User: The target is a BrnT family toxin from Oxalobacteraceae, with the sequence MQITFDPEKDKLNRRKHGVSLSRAMDFEWEHAVTWLDQRFEYGESRVCALGMIGVRLHFMAFVEKRGVLRIISLRKANVNEERRYAETT

The starting minibinder is QDVNLDFNLYLLRSLAEKAAKTDSIEKIERYKNHFKKTLVKVAKVGIEDPEIRRRLIEFLEEQIEKPDFVEEFREIAIKELEALKRAQ

Computed backbone of the complex, before any changes:
């Protein structure tokens, strides 16, 4: 699985969330929870995911095309997302 | 380490409880794999952090004593518990 991101989006994500988009390379897909973001159905389809990076749960938004993930945002999960992850997995 | 121990313990407890409540061999195997991966990672943090270690030991001893704790989970828990106790 290949990952790409816009350097300007990475700068913004680091300013807003304190996380580089490059950390998506360490995301644990085997136990991830994923869903489509329906708010963008008329443009590009975005996927949301909850999954572990090391010992901390993260939320990620991305677009998948031809086996490449374009990472839009990445941040630590909040308490509600943590509970949802544990319930769903 | 940037660890949310409360979340990790909640996740471990949830996986163990779900495994105890299902007859599905496939689901038990999936929950076991997730439990093992999570516990191994958190236990490595506990080797180096005494407060996390103390809380992990307490959690694992509680789980092992539950009558409905799945035997394969008990084996995983005992292995990590022994490693944590050696680090004390």
């Amino acid at each position: 699985m290949q990952i790409t991101f816009d350097p300007e989006k990475d700068k913004l994500n680091r300013r807003k969330h304190g996380v580089s988009l490059s950390r998506a390379m360490d995301f644990e897909w085997e136990h991830a929870v994923t869903w489509l973001d329906q708010r963008f159905e008329y443009g590009e389809s975005r996927v949301c995911a909850l999954g572990m990076i090391g010992v901390r749960l993260h939320f990620m938004a991305f677009v998948e095309k031809r086996g490449v993930l374009r990472i839009i945002s990445l941040r630590k999960a909040n308490v509600n997302e943590e509970r949802r992850y544990a319930e769903t997995t | 380490q940037d660890v949310n121990l409360d979340f990790n313990l909640y996740l471990l407890r949830s996986l163990a409880e779900k495994a105890a409540k299902t007859d599905s061999i496939e689901k038990i195997e999936r929950y076991k794999n997730h439990f093992k991966k999570t516990l191994v990672k958190v236990a490595k943090v506990g080797i180096e952090d005494p407060e996390i270690r103390r809380r992990l030991i307490e959690f694992l001893e509680e789980q092992i004593e539950k009558p409905d704790f799945v035997e394969e989970f008990r084996e995983i828990a005992i292995k990590e518990l022994e490693a944590l106790k050696r680090a004390q």

Expert: Every structure here is computed, and every verdict on binding is a prediction drawn from a modelled interface rather than a measurement.

User: What does K41→Y do in the binder's second helix?

Expert: It is predicted to bind worse than the starting design. K41 forms a salt bridge with target E28, lies against target G54 and hydrogen-bonds to its backbone. Tyrosine only grazes target G54 and V55. Binder K37 picks up a bridge to E28, but that apparently cannot make up for a lysine that serves both a charged side chain and a backbone carbonyl.

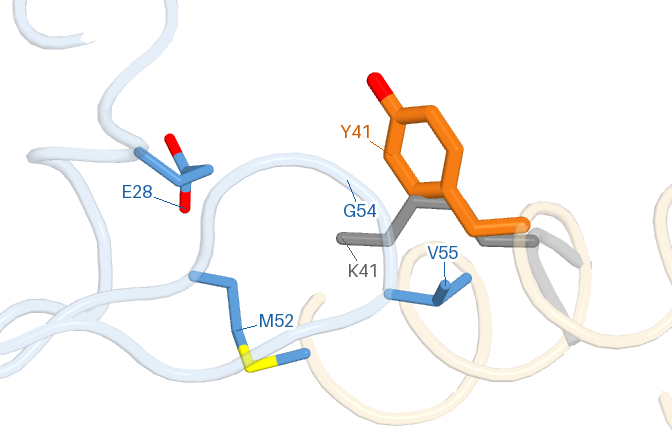
K41→Y is shown with target E28, M52, G54 and V55, with the old side chain gray, the new one orange and target residues blue. Here and below, any dashes link polar atoms that lie close in one sampled model; the description keeps to bonds found in a majority of the models.

User: And L11→D/L15→K, in the first helix?

Expert: The modelled interface deteriorates. L11 rests against target Y85 and A86, whereas aspartate keeps only A86, and binder H34 loses its hydrogen bond to Y85. K15 adds hydrogen bonds to target T89 and the A86 backbone, where leucine had no lasting contact. Putting a charge beside the Y85 ring may outweigh those gains, though the two substitutions are not separated.

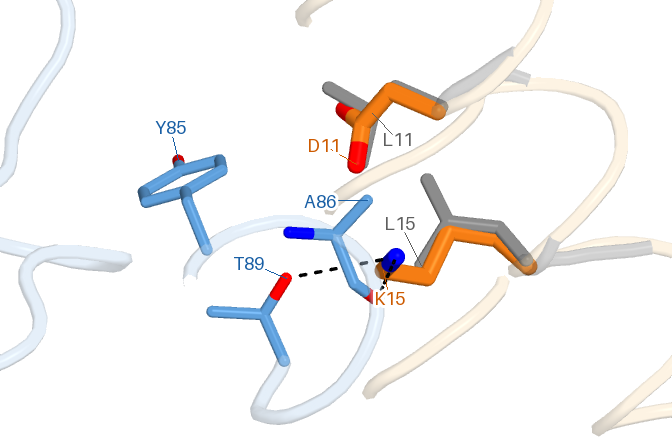
L11→D/L15→K is shown with target Y85, A86 and T89.

User: How does Y10→W fare?

Expert: It is expected to reduce affinity sharply. Binder Y10 sits against target A86, while tryptophan leans on target R83 instead. The larger ring may be a poor fit for the spot beside that small alanine.

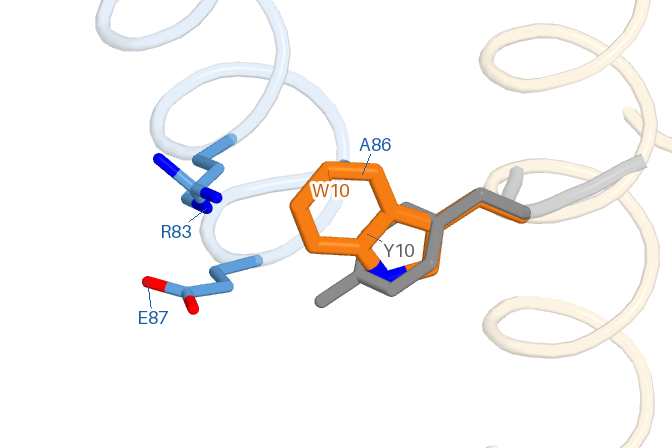
Y10→W is shown with target R83, A86 and E87.

User: What about F7→Y/K37→R?

Expert: This mutant is predicted to bind far worse, and it cannot be placed reliably on the target. In the starting design, F7 nestles among target L57, E82 and Y85, and K37 pairs with target E30. An added hydroxyl might be hard to accommodate in that largely nonpolar site, but the new contacts are unknown and either substitution could be responsible.

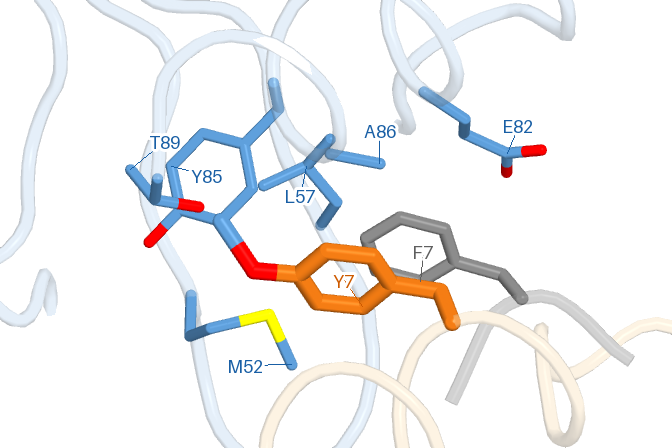
F7→Y is shown with target M52, L57, E82, Y85, A86 and T89.

User: What happens with S14→T in the first helix?

Expert: The modelled interface improves, and this mutant becomes the current lead. Serine and threonine both just brush target A86, but binder K18 gains a hydrogen bond to the backbone of target E87. The extra methyl group may subtly adjust how the two helices meet.

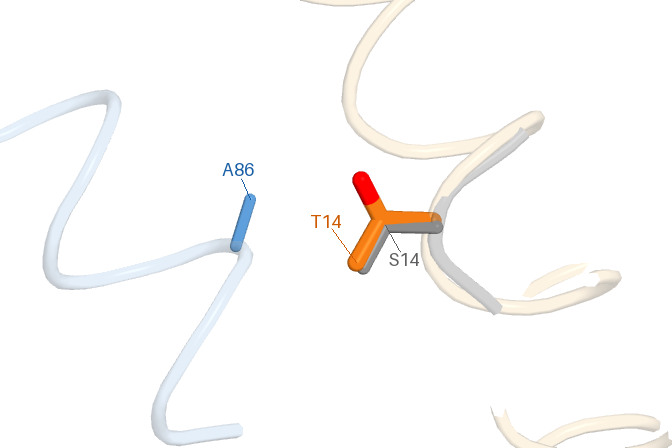
S14→T is shown with target A86.

User: What does D2→E/N4→L do to the binder's N-terminal loop?

Expert: The pair is predicted to be very harmful relative to the current lead. D2 forms salt bridges with target R56 and K76, and glutamate holds neither despite having the same charge. N4 lies against target R56 and hydrogen-bonds to target E82; leucine contacts target V55 instead, and binder V45 loses its contact there. The loop seems to depend on short polar side chains, although the blame cannot be divided.

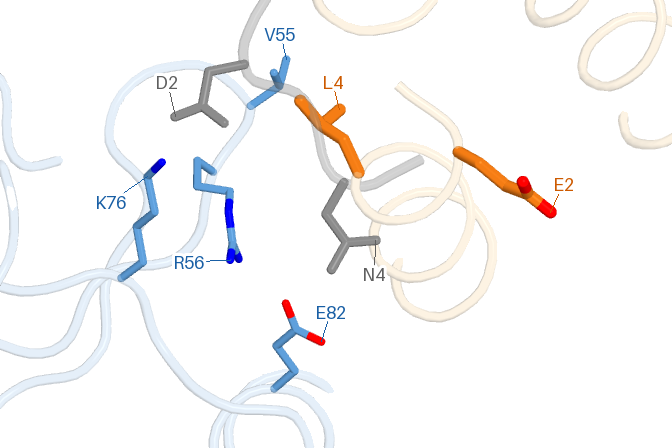
D2→E/N4→L is shown with target V55, R56, K76 and E82.

User: And D2→I/V3→M in the same loop?

Expert: Affinity is expected to fall. Isoleucine cannot form salt bridges with target R56 and K76, and only skims R56. Methionine keeps valine's contact with target V55, though binder V45 loses its own. Binder Q1 now meets R56 and hydrogen-bonds to its backbone, probably too little to replace the charge pairing.

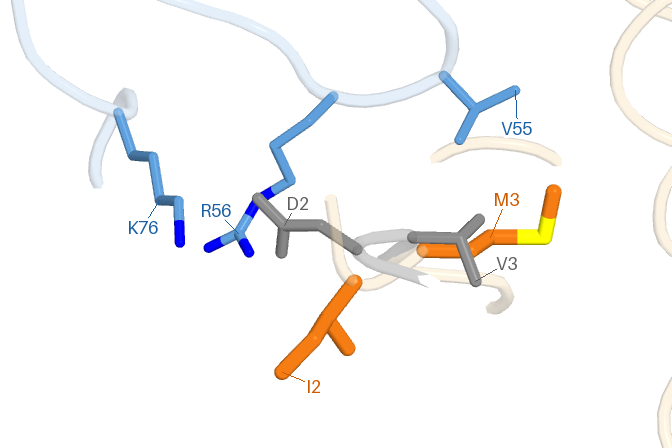
D2→I/V3→M is shown with target V55, R56 and K76.

User: How about N4→K/R30→N?

Expert: The modelled interface deteriorates severely, leaving no dependable binding arrangement. In the current lead, N4 engages target R56 and E82, while R30, in the second helix, lightly touches target H31 and T89. Lysine would bring a positive charge close to R56, and asparagine has less reach than arginine, so either could contribute.

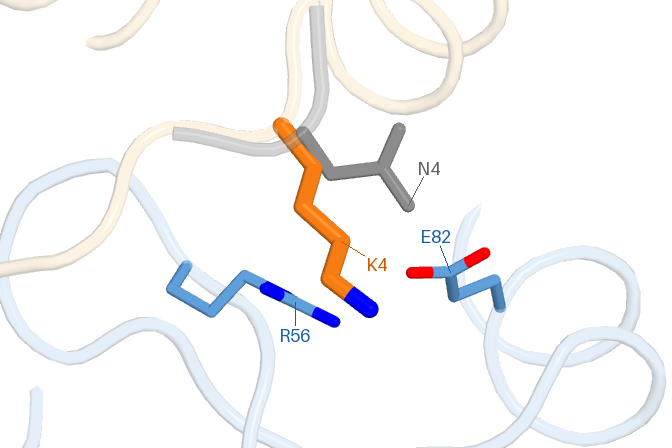
N4→K is laid onto the earlier design's pose, with target R56 and E82.

User: What is the prediction for F7→L/K18→R?

Expert: Binding is predicted to be much weaker, and the binder's position becomes uncertain. F7 in the current lead fits against target M52, L57, E82 and Y85, and K18 hydrogen-bonds to the backbone of target A86 and E87. Leucine lacks the broad aromatic face, and arginine presents its hydrogen-bond donors differently. Neither effect is isolated here.

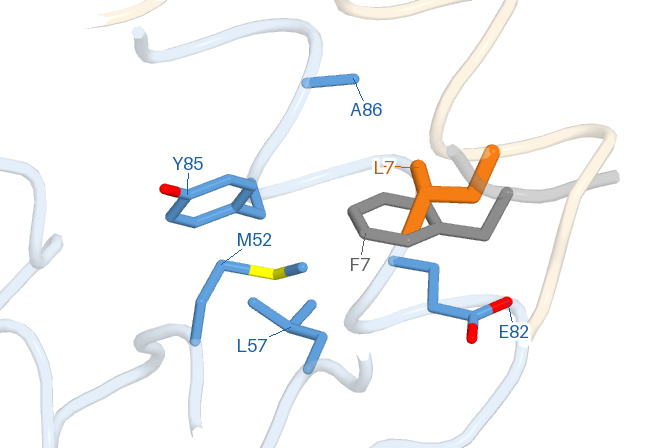
F7→L is shown with target M52, L57, E82, Y85 and A86.

User: What if the pair is N4→P/F7→L?

Expert: A large drop in affinity is expected, again without a trustworthy pose. Proline cannot supply N4's hydrogen bond to target E82 and restricts the loop backbone, while leucine removes the ring that lies against target L57 and Y85. Each mutant that replaces F7 fares badly, which suggests it matters, but each also carries another substitution.

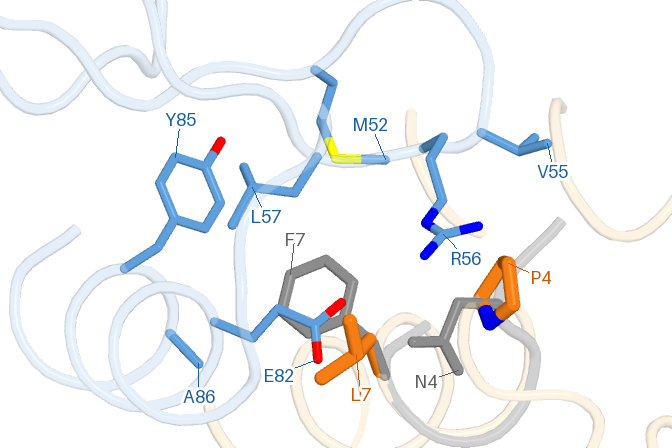
N4→P/F7→L is laid onto the earlier design's pose, with target M52, V55, R56, L57, E82, Y85 and A86.

User: What about K27→R in the second helix?

Expert: It is predicted to be helpful, and it joins T14 in the current lead. Neither lysine nor arginine makes lasting contact with the target. Binder K18 now also rests against target E87, but the contacts do not reveal how the substitution brings this about.

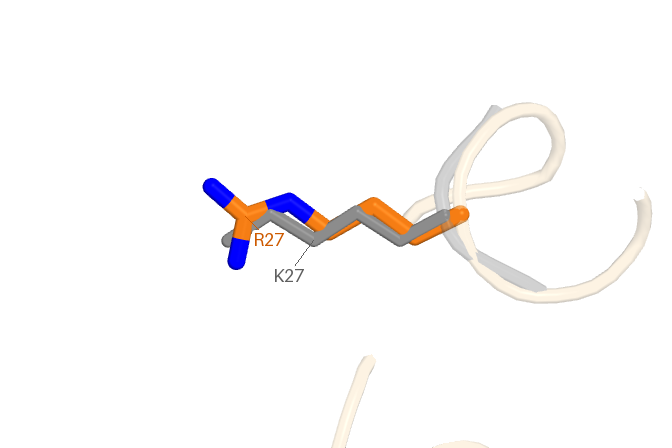
K27→R is shown, with no target residue near enough to draw.

User: And R30→E, further along that helix?

Expert: The mutant is predicted to bind far worse. In the current lead, R30 hydrogen-bonds to the backbone of target T89, whereas glutamate merely grazes target H31. A long, positive hydrogen-bond donor seems to suit the end of the target's helix, which would also fit the earlier result with asparagine here.

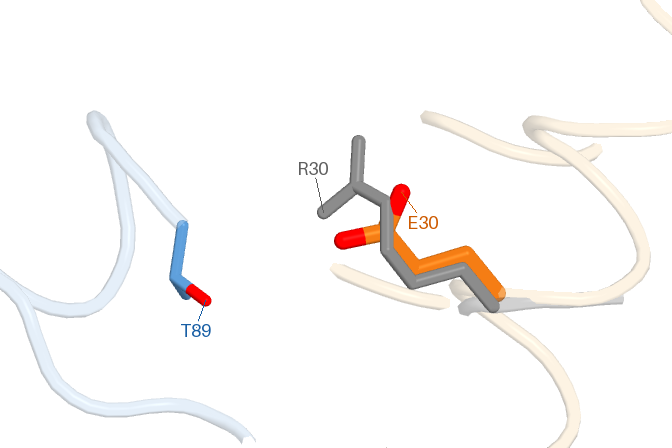
R30→E is shown with target T89.

User: What does T14→S do in this background?

Expert: It is expected to reduce affinity greatly, so threonine stays. T14 now sits against target A86, which serine scarcely reaches. Target E87 also loses its hydrogen bond from binder Y10, along with its backbone hydrogen bond and packing contact with binder K18. The methyl group appears to help seat this whole stretch of helix.

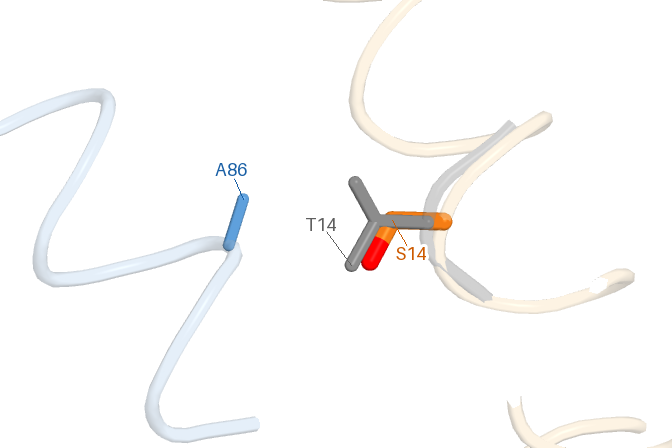
T14→S is shown with target A86.

User: How does N4→I fare on its own?

Expert: The modelled interface deteriorates. Like leucine, isoleucine contacts target V55 and gives up asparagine's interactions with target R56 and E82. Binder K37 gains a salt bridge to target E28, while binder K18 no longer lies against target E87. This single substitution supports the inference that position 4 is best served by a small polar side chain able to bond to E82.

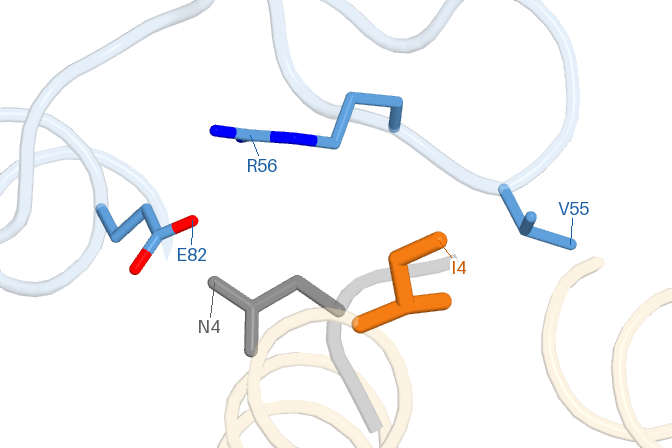
N4→I is shown with target V55, R56 and E82.

User: What about I57→M in the binder's third helix?

Expert: It is predicted to be harmful. Neither side chain engages the target consistently, and the only contact lost is binder K18's packing against target E87. A shift within the binder's fold is possible, but the contacts leave the result largely unexplained.

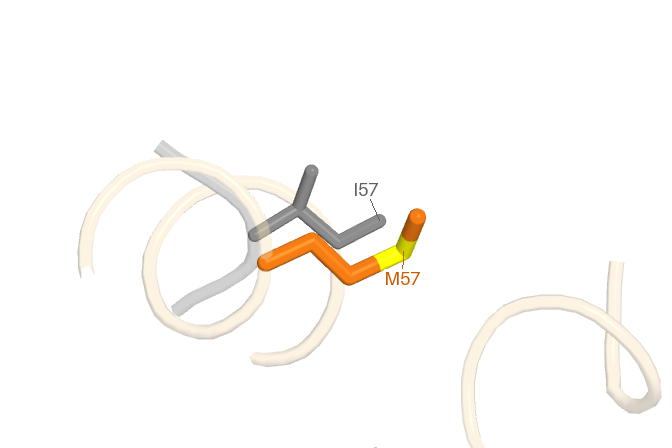
I57→M is shown, with no target residue near enough to draw.

User: What does Y10→W do now that T14 and R27 are present?

Expert: Once more, binding is predicted to be far worse. Y10 now both contacts target A86 and hydrogen-bonds to target E87. Tryptophan keeps A86 and adds target R83, but loses the hydrogen bond, and binder K18 stops resting against E87. Since tryptophan also fares poorly in the starting design, which lacks that bond, ring size or shape is probably part of the problem.

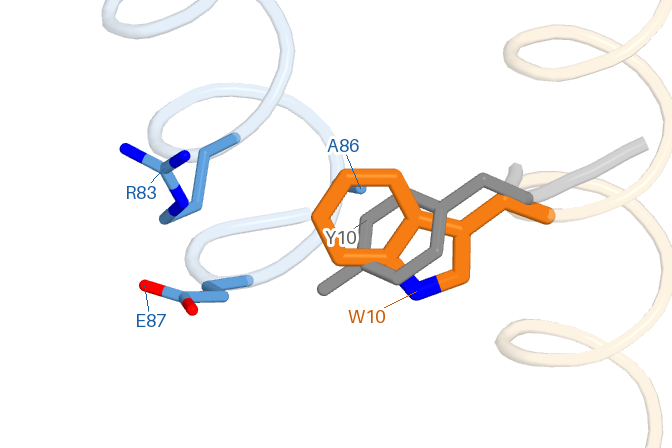
Y10→W is shown with target R83, A86 and E87.

User: And N8→L/E26→R?

Expert: This pair is expected to enhance affinity and becomes the current lead. N8, in the first helix, hydrogen-bonds to the backbone of target V55, while leucine only brushes target M52 and V55. Position 26, in the second helix, has no lasting target contact either way. Binder F7 also loses its contact with M52, and binder K37 its salt bridge to target E30. The contacts do not explain the gain. Leucine may suit its nonpolar surroundings, or the charge reversal may help, but neither can be credited alone.

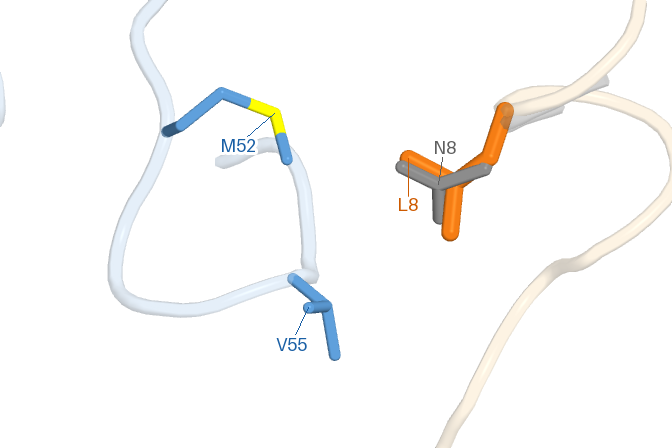
N8→L is shown with target M52 and V55.

User: Which design is best overall?

Expert: The one carrying N8→L/S14→T/E26→R/K27→R, which is predicted to bind far better than the starting design and has a confidently modelled interface. Its sequence is QDVNLDFLLYLLRTLAEKAAKTDSIRRIERYKNHFKKTLVKVAKVGIEDPEIRRRLIEFLEEQIEKPDFVEEFREIAIKELEALKRAQ

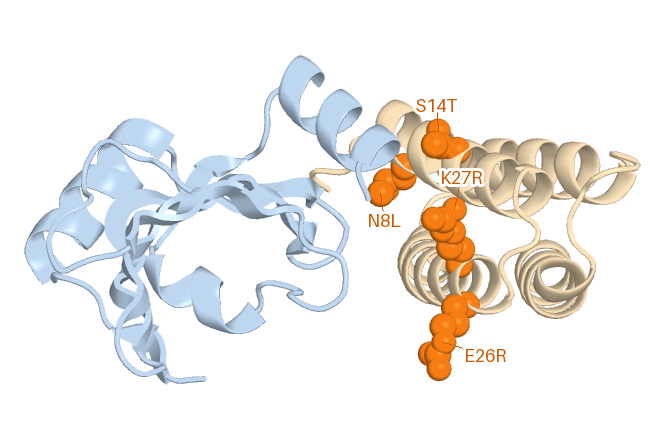
The final complex is shown with the target pale blue, the binder pale orange and the side chains that differ from the start as orange spheres.

User: So what does this target want from a binder?

Expert: The predictions favor close packing along the target's C-terminal helix: phenylalanine at binder position 7 against target L57, E82 and Y85, leucine at 11 against Y85 and A86, and tyrosine at 10 and threonine at 14 beside A86. Binder K18 bonds to the backbone of target A86 and E87, binder H34 bonds to target Y85, and arginine is favored at binder position 30, near target T89.

Around that core, they favor matched polar groups. Binder D2 pairs with target R56 and K76, binder N4 bonds to target E82, and binder K37 and K41 pair with target E28, with K41 also holding the target G54 backbone. Binder V45 adds a nonpolar contact with target V55. Leucine at binder position 8 with arginine at 26 is favored as a pair, and arginine at 27 on its own, for reasons that remain unclear.

Single substitutions argue against tryptophan at binder position 10, serine at 14, glutamate at 30, tyrosine at 41, isoleucine at 4 and methionine at 57. Replacing binder D2, F7 or L11 also looks unfavorable, though that evidence comes only from paired substitutions.